Student: How can a small helical binder grip a surface that mixes exposed aromatic rings with charged side chains? The rings invite nonpolar cover, while the charges need partners or water. The target is an RNA polymerase sigma-70 region 2 domain-containing protein from the Parcubacteria group.

Target sequence: MLGKRFEKELEMIENALQDEQSKDEFKEYLKPLVEAIAEAYYKNKKARRVSKKKLIEAGWAHFDFALKKYKERAELMMERKNELFYFSTYFTWFIRQGIVEYLKSLDKK

Starting minibinder, 71 residues: GPPRITKEDAIFYYNLLGRLFPELREAAEEVIEAIDEVGEDNLSEEENERLFDKLMAALSRAADELDREAQ

Computed backbone of the complex, before any changes:
């Protein structure tokens, strides 16, 4: 297991928390992941009339929260008190959550 | 603490990459089995955290493997 990805993403997170340009760059790094998950939901939308663009937007809904929560967990990982995982994989859970919440909102009117 | 994990979350990861990566498959199956055993709202915070972290770690190792294959 390479530690370089953990360190790279943590540096990108620290920069993103301090600077809007760095945050936009980090979002571009994550964009393919958000698009891939939104595409999976788009293909399985069933009878719902939803656009892929709206699913992508929904996938970002919890990004700022995920950054904050991951930083807390990353400190434990650096102290070897937590299992190691990357922000990008942690973020997949939040992408899915945002999309699911959006879809549920459509079902409830 | 970590998000409250559900069977639907575990099934999502199983179907996404679990067929290709045994560790990810096993982590997702363990979540499903734990929830089936005690009920979704009855996982302790400690067990929820353990299962969530195991799933995320397995996903991270699967991502590394995919990167190696892509060169």
């Amino acid at each position: 297991m390479l530690g370089k990805r953990f360190e790279k993403e943590l540096e990108m997170i620290e920069n993103a928390l301090q600077d809007e340009q760095s945050k936009d760059e980090f979002k571009e790094y994550l964009k393919p992941l958000v698009e891939a998950i939104a595409e999976a939901y788009y293909k399985n939308k069933k009878a719902r009339r939803v656009s892929k663009k709206k699913l992508i937007e929904a996938g970002w809904a919890h990004f700022d929260f995920a950054l904050k929560k991951y930083k807390e967990r990353a400190e434990l990982m650096m102290e070897r008190k937590n299992e190691l995982f990357y922000f990008s994989t942690y973020f997949t859970w939040f992408i899915r959550q945002g999309i699911v919440e959006y879809l549920k909102s459509l079902d409830k009117k | 603490g970590p998000p409250r994990i559900t069977k639907e979350d575990a099934i999502f990861y199983y179907n996404l990459l679990g067929r290709l990566f045994p560790e990810l498959r096993e982590a997702a199956e363990e979540v499903i089995e734990a929830i089936d055993e005690v009920g979704e709202d009855n996982l302790s915070e400690e067990e929820n955290e353990r299962l969530f972290d195991k799933l995320m770690a397995a996903l991270s190792r699967a991502a590394d493997e995919l990167d190696r294959e892509a060169q």

Tutor: All structures and binding effects here are inferred by computation, and none is observed experimentally. Initially, the binder's helix 1 meets target T92, W93 and R96, while helix 3 runs across target R73, F85, Y86, T89 and Y90. Each variant mutates the reference, meaning the best binder so far.

Student: What do E49Y, S60A and A63N do in helix 3?

Tutor: Predicted affinity decreases sharply, and no reliable pose emerges. In the reference, E49 forms a salt bridge with target R73, S60 hydrogen-bonds to target T89 and the Y86 backbone, and A63 grazes the surface. Tyrosine lacks the charge and alanine the hydroxyl, so either loss could matter.

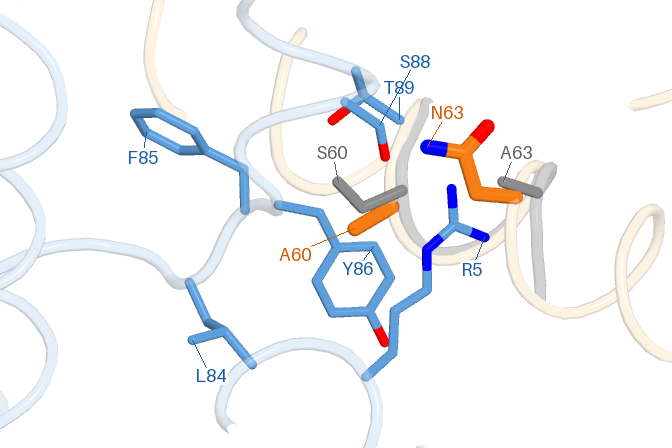
S60A and A63N overlaid on the earlier pose near target R5, Y86 and T89, with old side chains gray, new ones orange and target residues blue. Here and below, any dashes link polar atoms that lie close in one sampled model; the description keeps to bonds found in a majority of the models.

Student: And Y13F with F52M and A57Q?

Tutor: The modelled interface deteriorates severely, leaving the placement uncertain. Y13 in helix 1 hydrogen-bonds to target T92 and the W93 backbone, which phenylalanine's ring cannot do. Methionine also replaces a ring lying against target Y90 and W93, and glutamine enlarges the alanine beside target E83. Their effects are inseparable here.

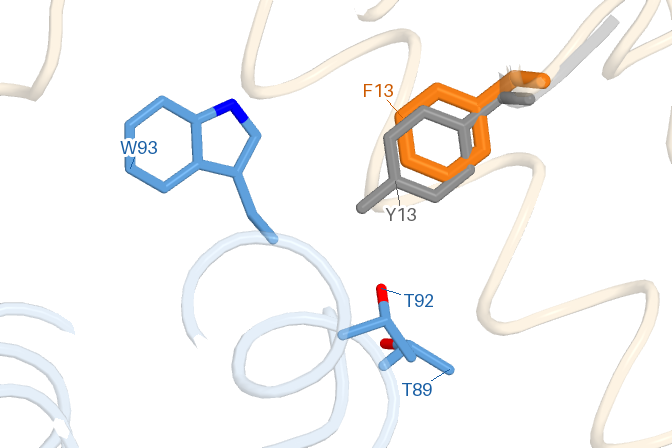
Y13F overlaid on the earlier pose, with target T89, T92 and W93.

Student: What about P3F and S60D?

Tutor: The pair is predicted to be strongly deleterious, without a dependable pose. P3, in the opening loop, rests on target W93 and F94, and S60 nestles against target F85 and Y86. Extra bulk at the former or charge at the latter may fit poorly.

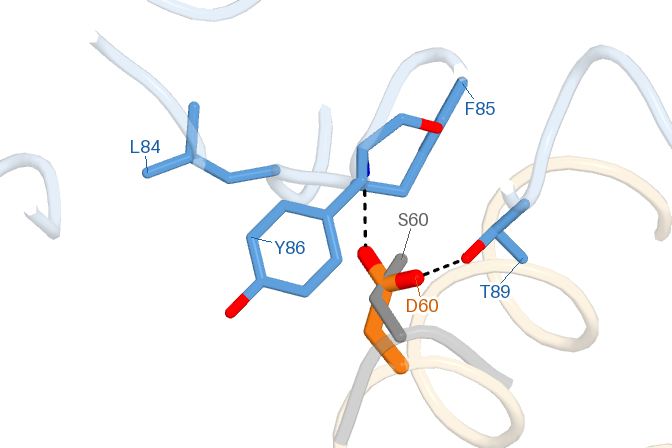
S60D beside target F85, Y86 and T89.

Student: How do E49P and D53K fare?

Tutor: Predicted affinity falls steeply, and the complex cannot be modelled confidently. Both original acids pair with target R73. Lysine would plausibly repel that arginine, and proline may disturb helix 3.

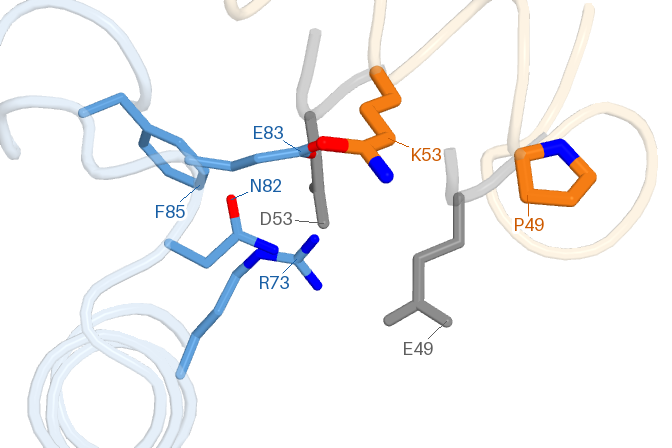
D53K and E49P near target R73, N82 and F85.

Student: Suppose we take E8K, M56V and R61E.

Tutor: The modelled interface is much worse, with no trustworthy pose. M56 covers target F85 and Y90, which shorter valine may not reach. R61E turns a salt-bridge partner of target E83 into a like charge, while E8K puts positive charge near target R96.

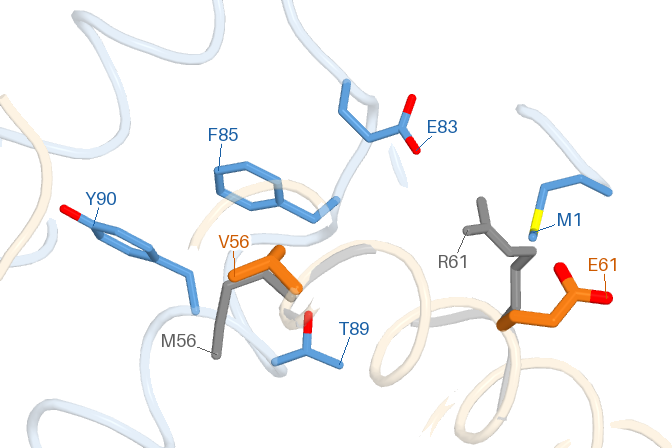
M56V and R61E overlaid on the earlier pose, near target E83, F85 and Y90.

Student: What follows from L59I, S60G and A63R?

Tutor: A large decrease in predicted affinity, again without a settled pose. L59 leans on target T89, and isoleucine changes its shape. Glycine removes the S60 hydroxyl and favors helices poorly, while arginine could repel target R5.

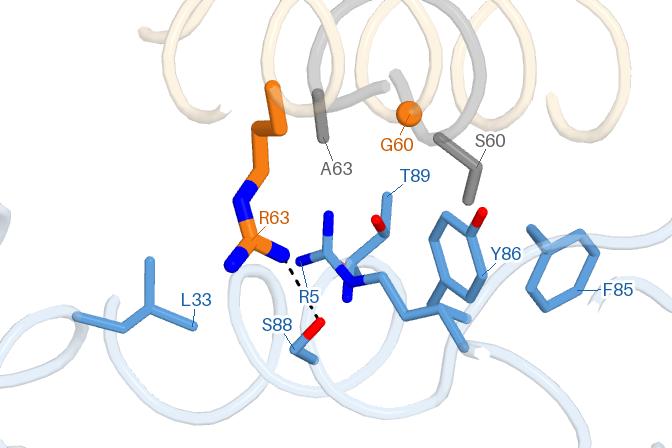
A63R and S60G near target R5, Y86 and T89.

Student: How about L20P, N48Q and D67E?

Tutor: Predicted affinity increases greatly, and this becomes the reference. Positions 20, in a loop, and 48, in helix 3, make no lasting target contact before or after. E67 keeps the salt bridge to target R5, and P3 gains packing on target Q97. Glutamate's longer reach or proline's rigidity might help, but the contacts hardly explain so large a gain.

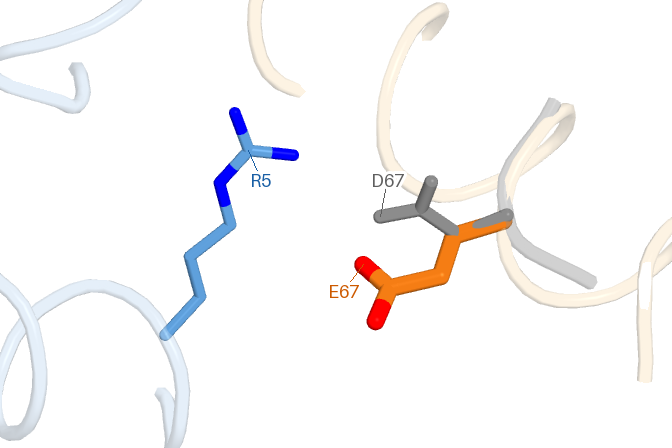
D67E with target R5.

Student: From there, what do F52S, D53M and A63Q do?

Tutor: They are predicted to be highly deleterious. F52 covers target Y90 and W93, whereas serine only brushes W93. M53 lies against target R73 and F85 but loses the salt bridge to R73 and the hydrogen bond to target N82. Q63 gains a hydrogen bond to target T89, apparently too little compensation.

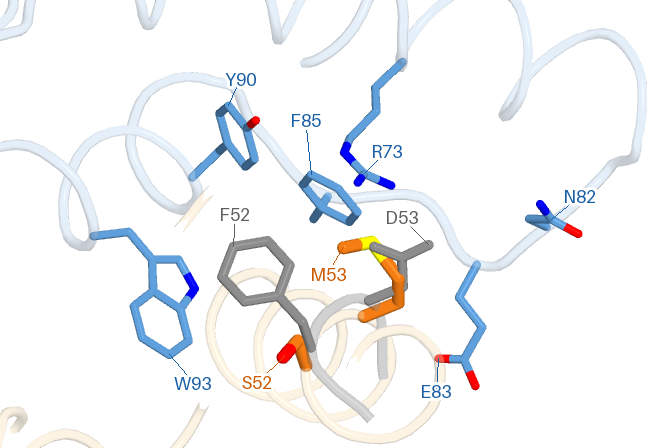
D53M and F52S among target R73, F85, Y90 and W93.

Student: And D9N, F12Y and S60D?

Tutor: The modelled interface deteriorates greatly. In helix 1, N9 reduces a salt bridge with target R96 to a hydrogen bond. F12 in the reference packs against target I37, Y41 and R96, but tyrosine retains only R96. D60 preserves serine's hydrogen bonds, though its charge may be costly there, and E67 loses its bridge to target R5.

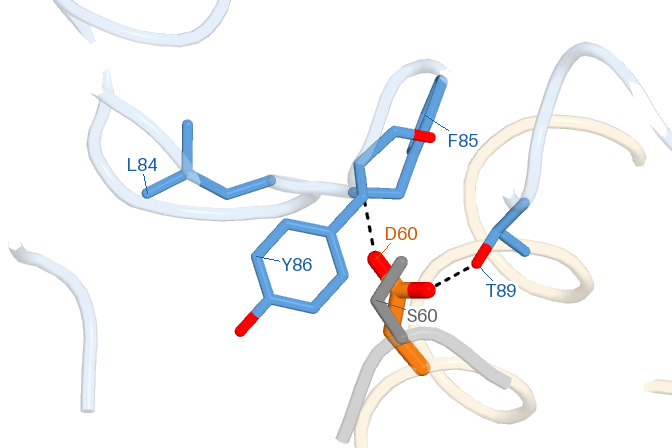
S60D with target L84, F85, Y86 and T89.

Student: What happens with E29R and D53N?

Tutor: The modelled interface improves, so both mutations join the reference. Position 29, in helix 2, has no persistent target contact either way. N53 trades the salt bridge to target R73 for a hydrogen bond, stays against target F85 and loses its bond to target N82. D9 gains a hydrogen bond to target Q97. A neutral amide may be easier to bury beside a ring, though E29R could also contribute.

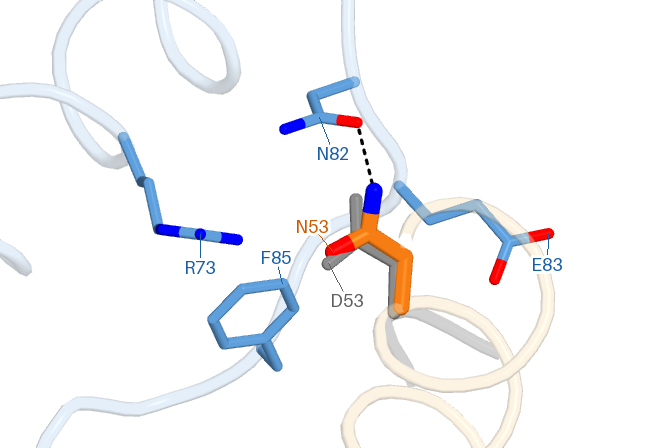
D53N beside target R73, N82 and F85.

Student: What about I5Q with F12L?

Tutor: Predicted affinity drops substantially. Q5 still touches target W93, as isoleucine does, but L12 keeps only target R96, losing I37 and Y41. P3 and D9 also release target Q97. Since tyrosine loses the same contacts at position 12, phenylalanine's particular shape and nonpolar edge seem to suit this patch.

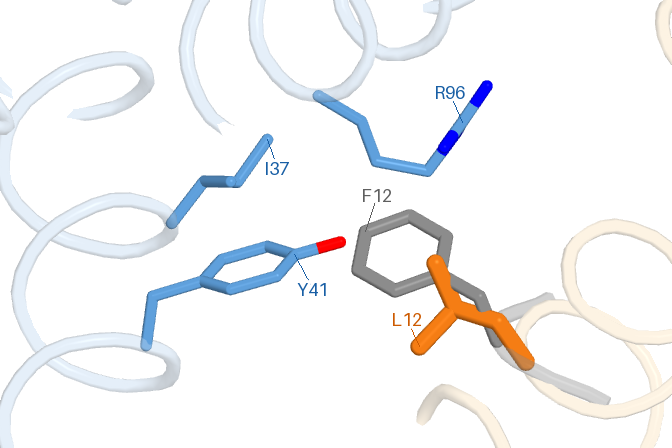
F12L with target I37, Y41 and R96.

Student: And P2G, E26A and Q48K?

Tutor: This variant is predicted to be deleterious. Glycine gives up P2's packing on target W93, and P3 leaves target Q97. Positions 26 and 48 have no regular target contact in either form, so a looser opening loop is a plausible cause.

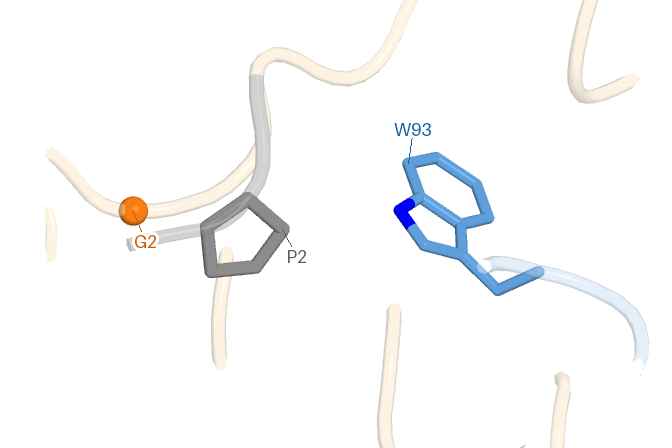
P2G beside target W93.

Student: How does N53G with A57Y compare?

Tutor: Predicted affinity decreases. Glycine loses the hydrogen bond to target R73 and scarcely reaches target F85. Y57 meets target L2 instead of E83, and P3 loses target Q97. Removing the charge at 53 therefore seems insufficient without a polar side chain, although A57Y clouds the comparison.

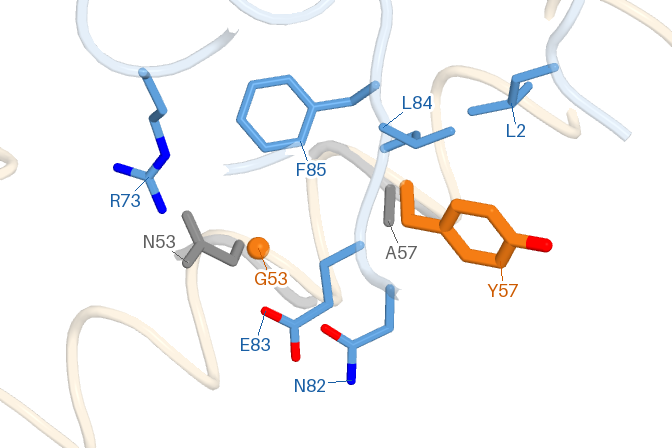
A57Y and N53G near target L2, R73, E83 and F85.

Student: What do I5V and E8V do?

Tutor: The modelled interface suffers badly. Valine, a carbon shorter than I5, no longer holds target W93, and P3 slips from target Q97. Position 8 only skims target R96 either way, but valine removes a nearby negative charge and is less comfortable in a helix.

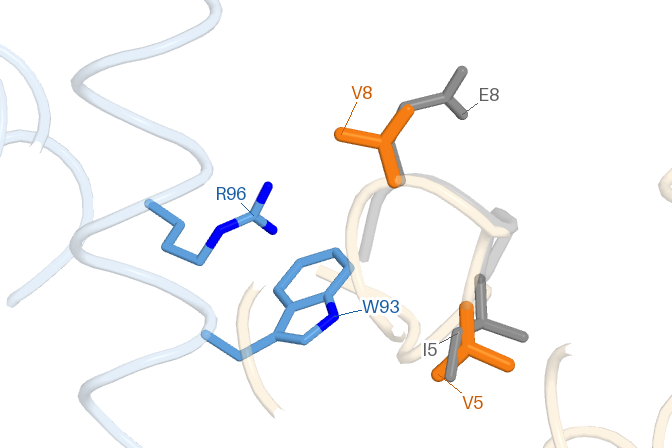
I5V and E8V with target W93 and R96.

Student: Consider R4N, M56F and D64A.

Tutor: Predicted affinity decreases heavily, with no convincing pose. R4 is marginal to target W93, but D64 packs against and hydrogen-bonds to target Y86, a bond that alanine's side chain cannot make. Rigid phenylalanine may also fit target F85 and Y90 less well than flexible methionine.

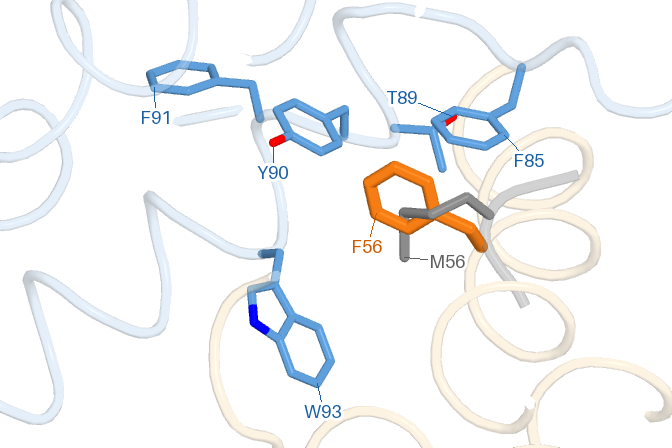
M56F among target F85, Y90 and W93.

Student: What about F52Q, A57L and A63F?

Tutor: Together they are predicted to be strongly deleterious. Q52 retains target W93, but both it and M56 lose target Y90, and D9 loses its bond to target Q97. L57 adds target F85 to its E83 contact, and F63 spreads over target R5, L33, S88 and T89. This added packing apparently cannot replace the cover on Y90.

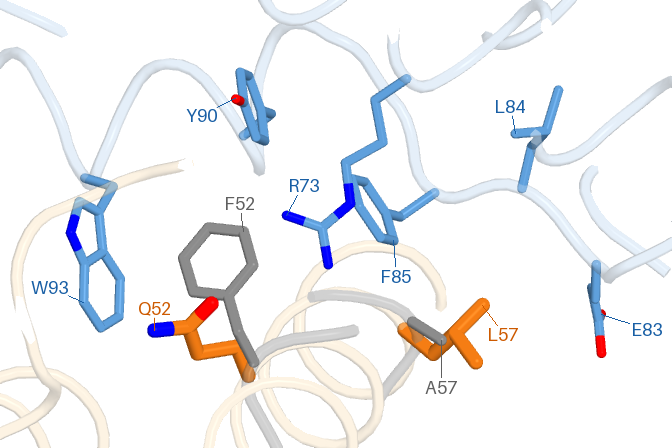
A57L and F52Q near target E83, F85, Y90 and W93.

Student: And E49Y with S60M?

Tutor: The modelled interface deteriorates markedly, and the pose is unresolved. Tyrosine forfeits the charge pairing with target R73, while methionine puts bulk where serine bonds to target T89 and the Y86 backbone.

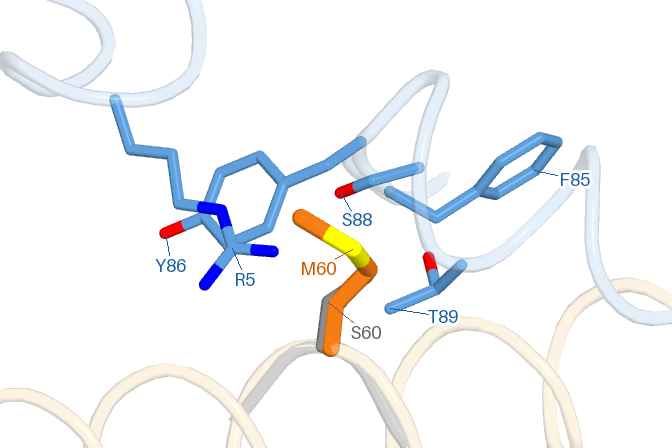
S60M overlaid on the earlier pose, beside target F85, Y86 and T89.

Student: Which design is best overall?

Tutor: The one carrying L20P, E29R, N48Q, D53N and D67E. Its interface is confidently modelled, and its predicted affinity is far above the start's.

Final sequence: GPPRITKEDAIFYYNLLGRPFPELREAAREVIEAIDEVGEDNLSEEEQERLFNKLMAALSRAADELEREAQ

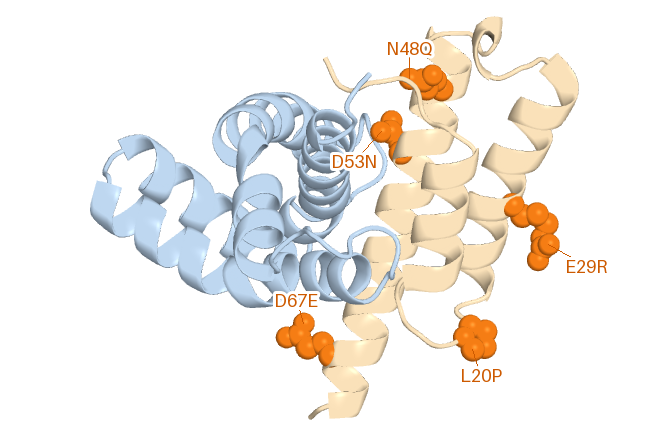
The final complex, with the target pale blue, the binder pale orange and side chains differing from the start as orange spheres.

Student: So what does this target want from a binder?

Tutor: The predictions favor nonpolar cover framed by well-placed polar groups, though grouped mutations make each position's role an inference. Binder P2, I5 and F52 cover target W93, F52 and M56 cover target Y90, and F12 fits target I37 and Y41. Binder Y13 offers a hydroxyl to target T92 and the W93 backbone, while small, polar S60 and acidic D64 engage target Y86, with S60 also bonding to T89. Acids at binder 9, 49 and 67 meet target R96, R73 and R5, and a neutral amide suits 53.

The predictions disfavor shrinking the nonpolar anchors, replacing S60, placing like charges together, and trading the ring at 52 for bulk elsewhere.